Designing a minibinder for a GNAT family acetyltransferase

The target is a GNAT family acetyltransferase from Ligilactobacillus saerimneri.

Target sequence: MIANRFRVSLRPFRDADLDDVIDYASQPAVAQAANFPVCTTLGQGMFFLRRLQMTGRAVVLTTSQKVIGNVCLYPIFDPDQGIDEQKVELGYALNQDYWKQGLGTQAVALAIIWAQEAGYRVIEAYVYQDNIASQRVLEKNGFKRLPAPEISLNTGLQIGYQLNI

Starting binder sequence: NKDPGLTKEEYQDYVDEMVEDVSEYAKANGINISEEEIRKYVEKWAEKYGAVKFFMALTKTIPKFALLYVRRQ

The two are predicted to dock like this:
């Protein structure tokens, strides 16, 4: 049951979302926390929105209909075994102006419902070690911290989380 | 066809971008793999899963891909 106190909802992205998407995707803190290249040009924003339309859902304020971020479900590829169809990686990003208001926790809760409806059984997420806020968001949604990954060729400093659903 | 909404040019753009991303990561991390080898792997998996689906998976798994390649050598 979707809580009637949620301040955000999820929906597919639309072309008209471009300005709101650029608003948060041009924020360096957001790009760094969510691990995507910051969007500094119109073309970069348009390309980012096209990818969001394929893998993501818009996080929308219910009162204003402003798009303040995204959740995405990414296939997980193993070079030896291919894509595990039961697992998916969760990513999310929020406009920095909307941090520290419980909205990330609500967005991730909605993304879990989306993953369940899509038939996934396991959600993984990776968060930078110094991003305490995002670690708390995952933990509040029932994710469990994984053992330290092999990171010799990784981006480093990320903590893995897993939720069985 | 695993990418029914893509033109041939769009499909090739995804493949080319994936090859570039993996090449840049390998170079930055001292992994000795030719662009030709990278392209072969990218094309194989893009064909199996579709370029869009594989592109999204690859952007999150480039480190794992490179690590497993190094281990095989």
């Amino acid at each position: 049951m979707i809580a009637n106190r949620f301040r955000v909802s999820l929906r597919p992205f639309r072309d008209a979302d471009l300005d709101d998407v650029i608003d948060y995707a041009s924020q360096p803190a957001v790009a760094q926390a969510a691990n995507f290249p910051v969007c500094t040009t119109l073309g970069q924003g348009m390309f980012f929105l096209r990818r969001l339309q394929m893998t993501g859902r818009a996080v929308v304020l219910t009162t204003s209909q402003k798009v303040i971020g995204n959740v995405c479900l990414y296939p997980i590829f193993d070079p030896d075994q291919g894509i595990d169809e039961q697992k998916v990686e969760l990513g999310y990003a929020l406009n920095q102006d909307y941090w520290k208001q419980g909205l990330g926790t609500q967005a991730v809760a909605l993304a879990i419902i989306w993953a369940q409806e899509a038939g996934y059984r396991v959600i993984e997420a990776y968060v930078y070690q110094d991003n305490i806020a995002s670690q708390r968001v995952l933990e509040k949604n029932g994710f469990k911290r994984l053992p330290a990954p092999e990171i010799s060729l990784n981006t480093g400093l990320q903590i893995g989380y897993q939720l069985n659903i | 066809n695993k990418d029914p909404g893509l033109t041939k040019e769009e499909y090739q753009d995804y493949v080319d971008e994936m090859v570039e991303d993996v090449s840049e990561y390998a170079k930055a991390n001292g992994i000795n793999i030719s662009e030709e080898e990278i392209r072969k792997y990218v094309e194989k998996w893009a064909e199996k899963y579709g370029a869009v689906k594989f592109f999204m998976a690859l952007t999150k798994t480039i480190p794992k891909f490179a690590l497993l390649y190094v281990r095989r050598q």

All the structures and binding outcomes described here are computed, and none comes from an experiment.

The first candidate, T59L/T61S, is predicted to bind far better than the starting design. Both substitutions sit in the binder's third helix. Thr59 has no consistent partner, whereas Leu59 rests against the target's Arg51 and Tyr74, and Ser61 keeps the contact that threonine makes with target Phe77. Binder Val52 and Phe65 lose their contacts. Leucine plausibly suits the aromatic ring and the arginine's hydrocarbon stem, though the credit cannot be divided between the substitutions. This candidate becomes the template, the best design so far, on which further substitutions are made.

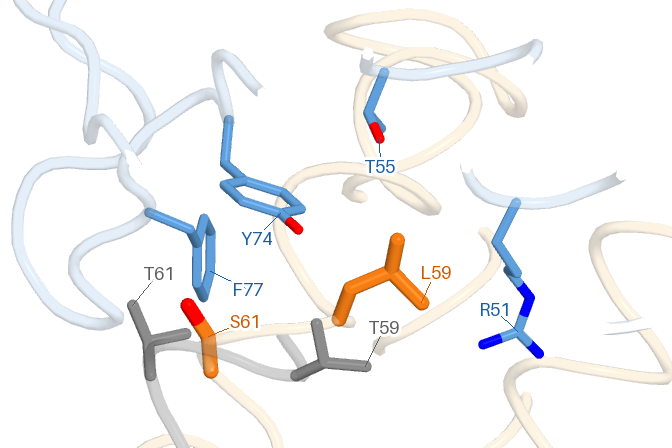
T59L/T61S near target Arg51, Tyr74 and Phe77, with old side chains in gray, new ones in orange and target residues in blue. Here and below, any dashes link polar atoms that lie close in one sampled model; the description keeps to bonds found in a majority of the models.

K60R, also in the third helix, scores about level with the template. Lysine and arginine both lie against the target's Tyr74 and form a salt bridge with its Glu89, so either long, positively charged side chain seems to serve. The template keeps Lys60.

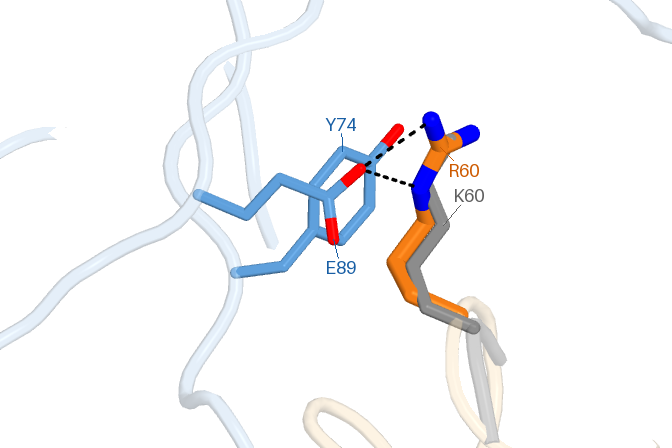
K60R beside target Tyr74 and Glu89.

In the second helix, Y49N is predicted to diminish binding sharply. The binder's Tyr49 covers target Gly82 and Ile83 and hydrogen bonds to the Ile83 backbone. With asparagine, the binder cannot be placed reliably, so its contacts are unknown. A short amide probably cannot replace the reach and flat surface of the ring, and Tyr49 stays.

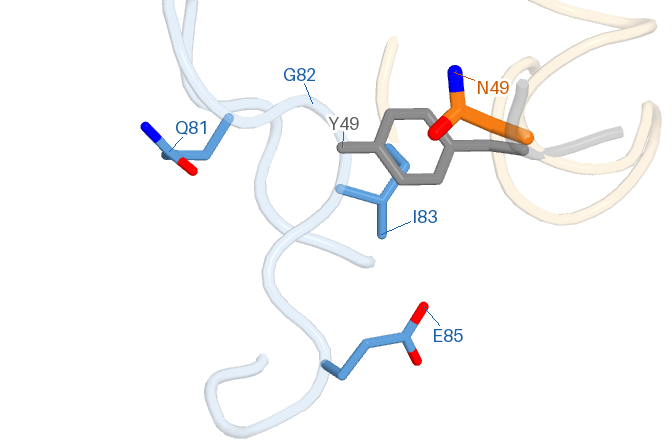
Y49N with the target loop residues Gln81, Gly82, Ile83 and Glu85.

Y14H, in the first helix, scores far below the template and is set aside. Tyr14 leans on the target's Met54, a favorable kind of pairing between an aromatic ring and a sulfur-bearing side chain. The histidine candidate yields no dependable model of the complex, but its smaller, more polar ring may be a poor partner for methionine.

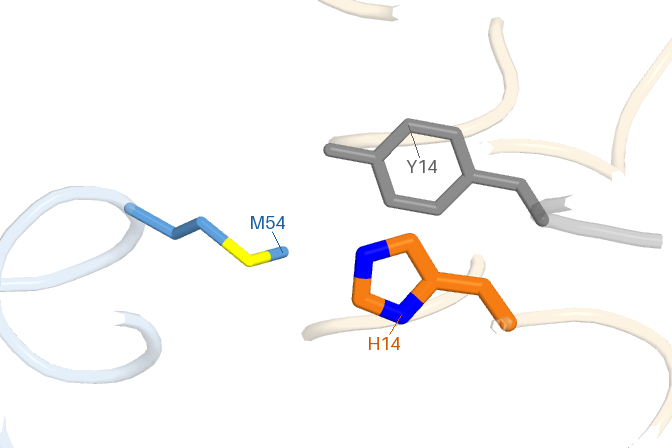
Y14H next to target Met54.

The candidate F55I/R72K is predicted to bind far worse. In the template's third helix, Phe55 touches target Arg51 and Met54, while Arg72 makes a salt bridge with target Asp80. How the altered binder sits is uncertain. Lysine preserves the charge, which makes the lost aromatic ring a tempting explanation, but neither substitution is tested alone and neither is kept.

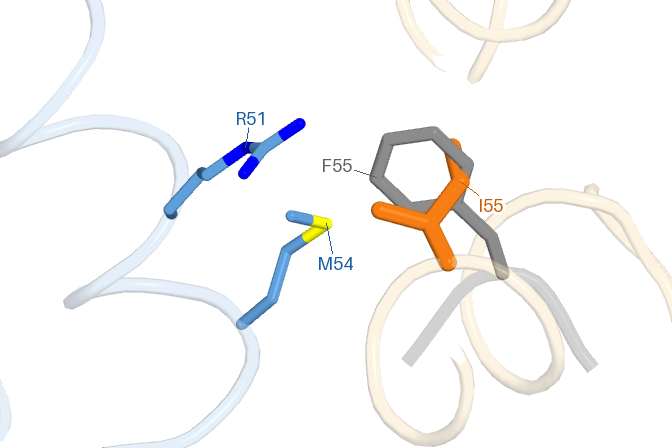
F55I with target Arg51 and Met54.

W45Y, in the second helix, is predicted to boost binding. Trp45 contacts the target's Phe77 and Gly82, and Tyr45 retains only Phe77. Elsewhere on the binder, Ser61 gains a hydrogen bond to the backbone of target Phe77, Leu68 meets that same residue, and Leu67 reaches target Pro79, although Arg72 gives up its salt bridge. The smaller ring may let the third helix settle more closely against this target loop. The candidate becomes the template.

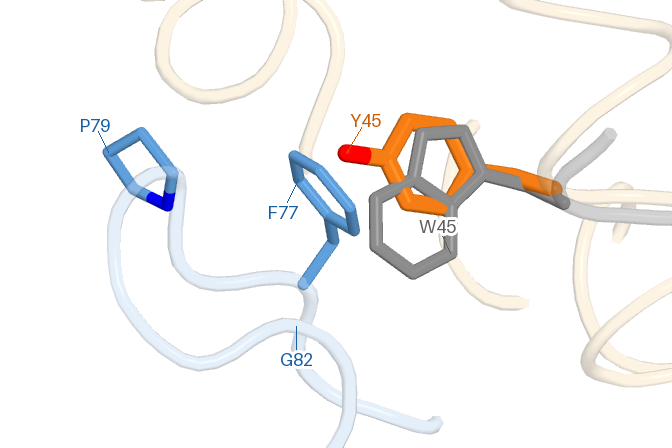
W45Y among target Phe77, Pro79 and Gly82.

F54W/F55W scores far below the new template. These neighboring binder phenylalanines face different patches, with Phe54 on target Phe77 and Phe55 on target Arg51 and Met54. No trustworthy arrangement emerges for the tryptophan pair. One or both of the larger rings may crowd the interface, and the pair is dropped.

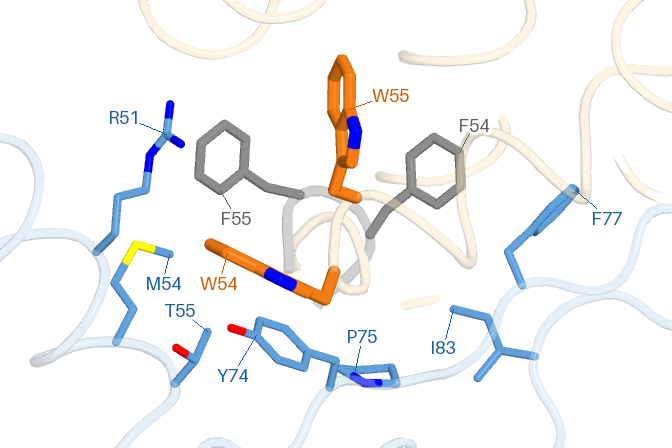
F54W/F55W laid onto the template's pose, near target Arg51, Met54 and Phe77.

With S61W, predicted binding diminishes steeply. Tryptophan still touches target Phe77 but lacks serine's hydrogen bond to its backbone. Binder Leu67 and Leu68 also lose their respective contacts with target Pro79 and Phe77, and a regained salt bridge from binder Lys60 to target Glu89 does not compensate. This spot appears to need a small side chain that lets the loop come close, so Ser61 remains.

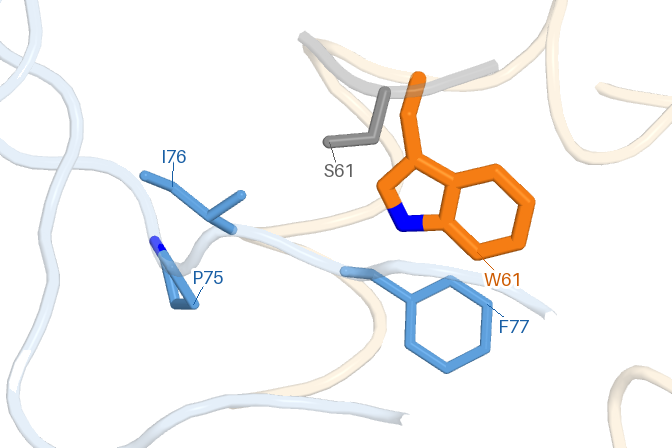
S61W alongside target Pro75, Ile76 and Phe77.

K64R, a turn farther along the third helix, is predicted to bind better. Lys64 only grazes the target's Ile76, Phe77, Pro79 and Tyr126. Arg64 forms a salt bridge with Glu124 and a hydrogen bond with Tyr126, both strand residues of the target. Since the charge is unchanged, the gain likely comes from arginine's longer reach and broad hydrogen-bonding tip. Arg64 joins the template.

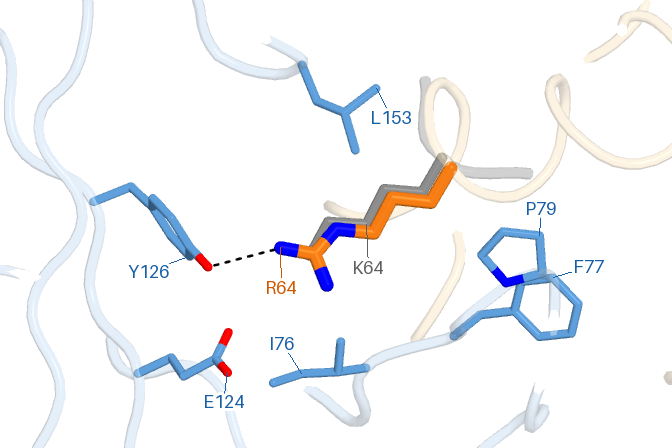
K64R with target Phe77, Pro79, Glu124 and Tyr126.

R64N/L67Y scores below the template and is not carried forward. Asn64 trades the links to target Glu124 and Tyr126 for contacts with Phe77 and Pro79, including a hydrogen bond to the Phe77 backbone. Binder Tyr67 keeps leucine's contact with target Pro79 but loses Leu153, and binder Met56 parts from target Met54. The new loop contacts seem not to repay these losses, though either substitution could be responsible.

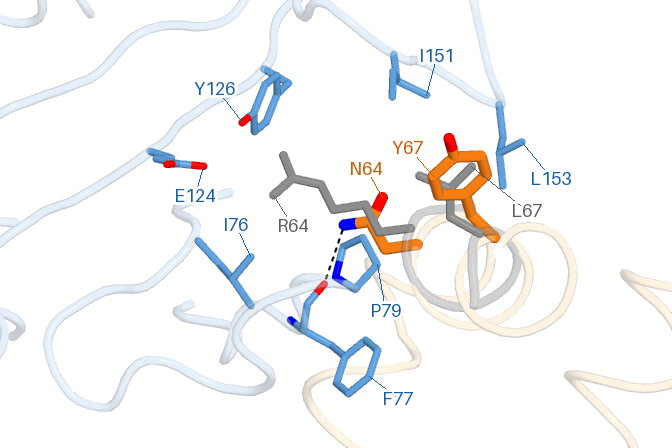
R64N/L67Y near target Phe77, Pro79, Glu124, Tyr126 and Leu153.

Near the binder's C terminus, R71A is predicted to diminish binding. Arg71 pairs with the negatively charged target Asp80, whereas alanine makes no lasting contact, and binder Leu67 slips off target Pro79 as well. The salt bridge may help hold this end of the helix against the loop. Arg71 is retained.

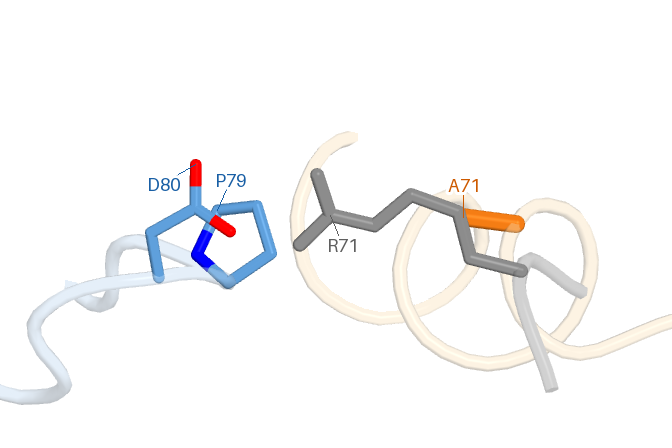
R71A beside target Pro79 and Asp80.

E17Q, in the first helix, leaves predicted binding essentially unchanged. Glu17 forms a salt bridge with target Arg51, which the neutral glutamine merely brushes. This charge pair appears to be worth little, perhaps because water competes for both partners. The template continues with Glu17.

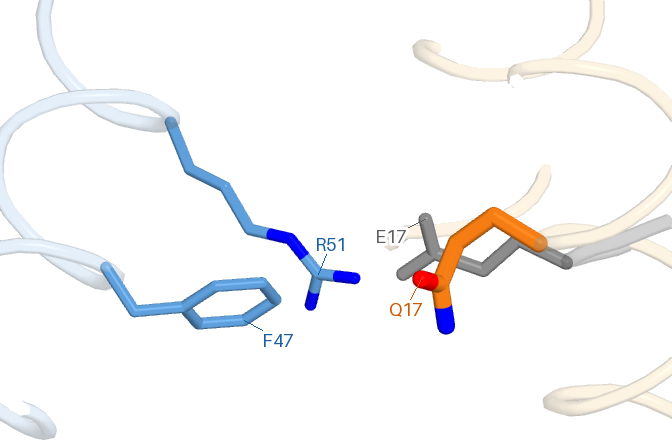
E17Q with target Phe47 and Arg51.

Y49F/F55Y, which removes a hydroxyl from one ring and adds one to another, is predicted to bind far worse. Phe49 still covers target Gly82 and Ile83 and also touches Phe77, but it cannot hydrogen bond to the Ile83 backbone. Binder Tyr55 stays on target Met54 and adds packing and a hydrogen bond with Arg51. Meanwhile, binder Ser61 and Leu67 let go of target Phe77 and Pro79. A looser hold on the loop may explain the drop, although neither substitution can be blamed alone. Both are discarded.

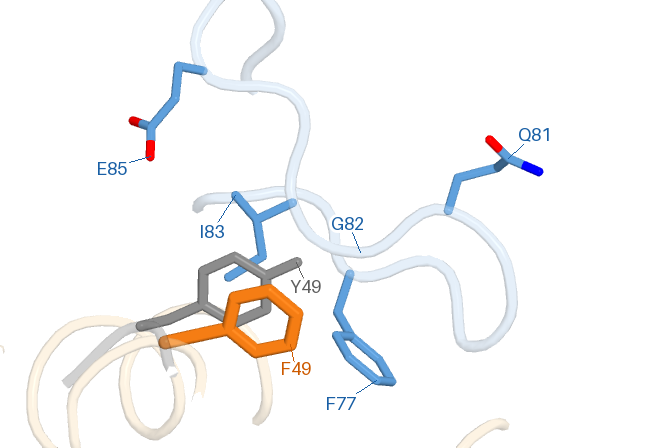
Y49F near target Phe77, Gly82 and Ile83.

I33V/F54L scores above the template and takes its place. Position 33 lies in a binder loop and has no regular contact with the target as either isoleucine or valine. Binder Phe54 rests on target Phe77, while Leu54 only skims Phe77 and Ile83. The contacts do not explain the improvement, which could come from either substitution.

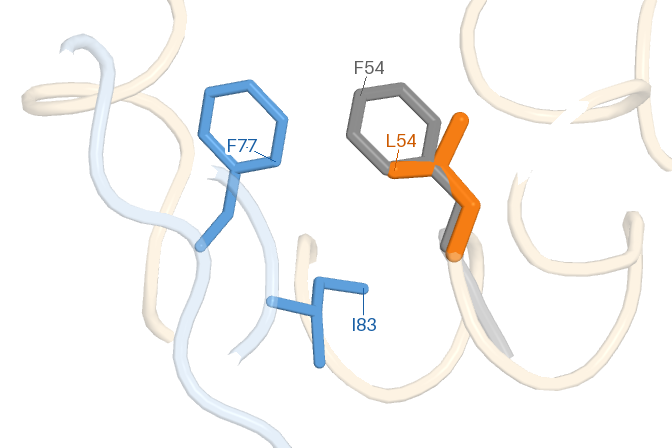
F54L next to target Phe77 and Ile83.

K53M/L67S is predicted to diminish binding greatly. Binder Lys53 lies along target Pro75 and Ile83 and forms a salt bridge with Glu85. The uncharged methionine touches target Thr55 and Pro75 instead, and Ser67 loses leucine's hold on target Pro79. The whole binder shifts: its Val52 and Met56 gain contacts, but its Tyr14 and Phe55 leave target Met54 and its Glu17 loses the bridge to Arg51. One or both original residues may help keep the binder aligned, and both stay.

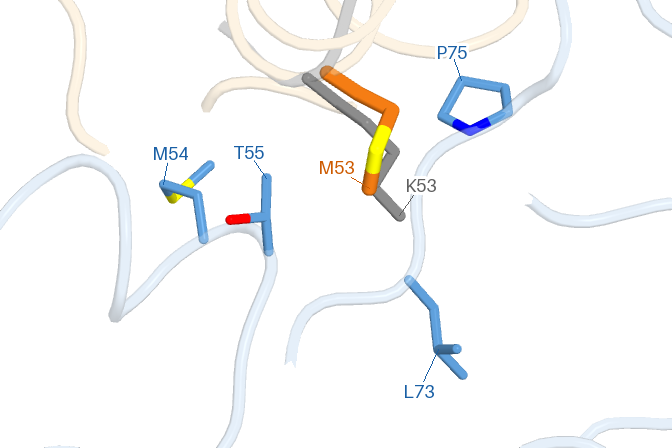
K53M with the old binder laid onto the new pose, near target Met54, Thr55 and Pro75.

The candidate Y49F/K53H scores far below the template and is not adopted. It has no reliable bound structure, so only the old contacts offer clues. Phenylalanine lacks the hydroxyl that bonds to the backbone of target Ile83, and histidine, shorter than lysine and mostly neutral, is unlikely to preserve the salt bridge with target Glu85. Either loss could matter.

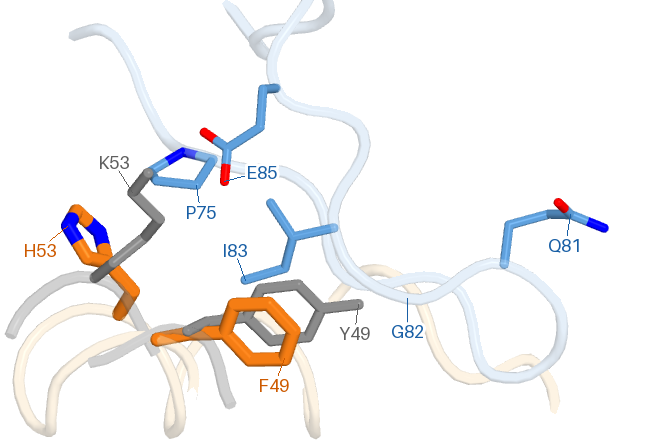
Y49F/K53H laid onto the template's pose, with target Pro75, Gly82, Ile83 and Glu85.

L54V/F65M is predicted to bind far worse, leaving the template unchanged. Val54 keeps only a glancing contact with target Ile83, while Met65 touches target Phe77 as phenylalanine does. Binder Pro63 and Arg64 gain contacts with target Leu153 and Phe77, respectively, but binder Ser61 loses its hydrogen bond to the Phe77 backbone. That loss may contribute, as may valine's poor fit in helices or the removal of an aromatic ring.

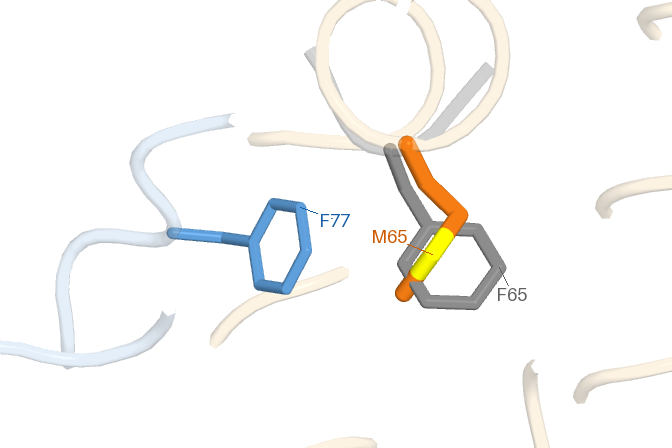
F65M against target Phe77.

The best design overall is the template carrying I33V/W45Y/F54L/T59L/T61S/K64R, which is predicted to bind far better than the start and has a confidently modelled interface.

Final binder sequence: NKDPGLTKEEYQDYVDEMVEDVSEYAKANGINVSEEEIRKYVEKYAEKYGAVKLFMALLKSIPRFALLYVRRQ

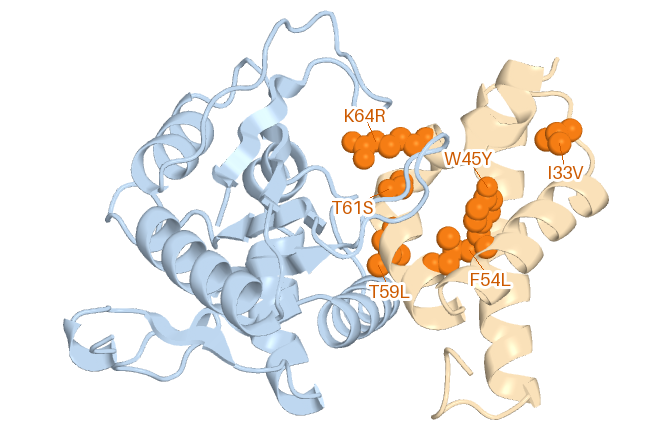
The whole final complex, with the target in pale blue, the binder in pale orange and the side chains that differ from the start as orange spheres.

The predictions favor a binder that fits closely along the target loop from Pro75 to Glu85 and hydrogen bonds to its backbone. On the binder, that means tyrosine at 49 and a small serine at 61, with Tyr45, Phe65, Leu67 and Leu68 supplying nonpolar surface around target Phe77 and Pro79. A second patch, formed by target Arg51, Met54 and Tyr74, appears to suit the binder's aromatic Tyr14 and Phe55 and its aliphatic Leu59.

Long, positive binder side chains are also favored: arginine at 64 near target Tyr126 and Glu124, though only the Tyr126 bond persists in the final model, arginine at 71 for Asp80, lysine or arginine at 60 for Glu89, and lysine at 53 for Glu85. The preferences at binder positions 53, 55, 59, 65 and 67 are less certain because they rest on paired substitutions, and Leu68 is never varied.

The predictions argue against bulk at binder position 61, tryptophans at 54 and 55 together, smaller polar replacements for Tyr14 or Tyr49, and trimming Arg71. Extra contacts elsewhere are not expected to rescue a design that gives up its hydrogen bonds to the target loop's backbone.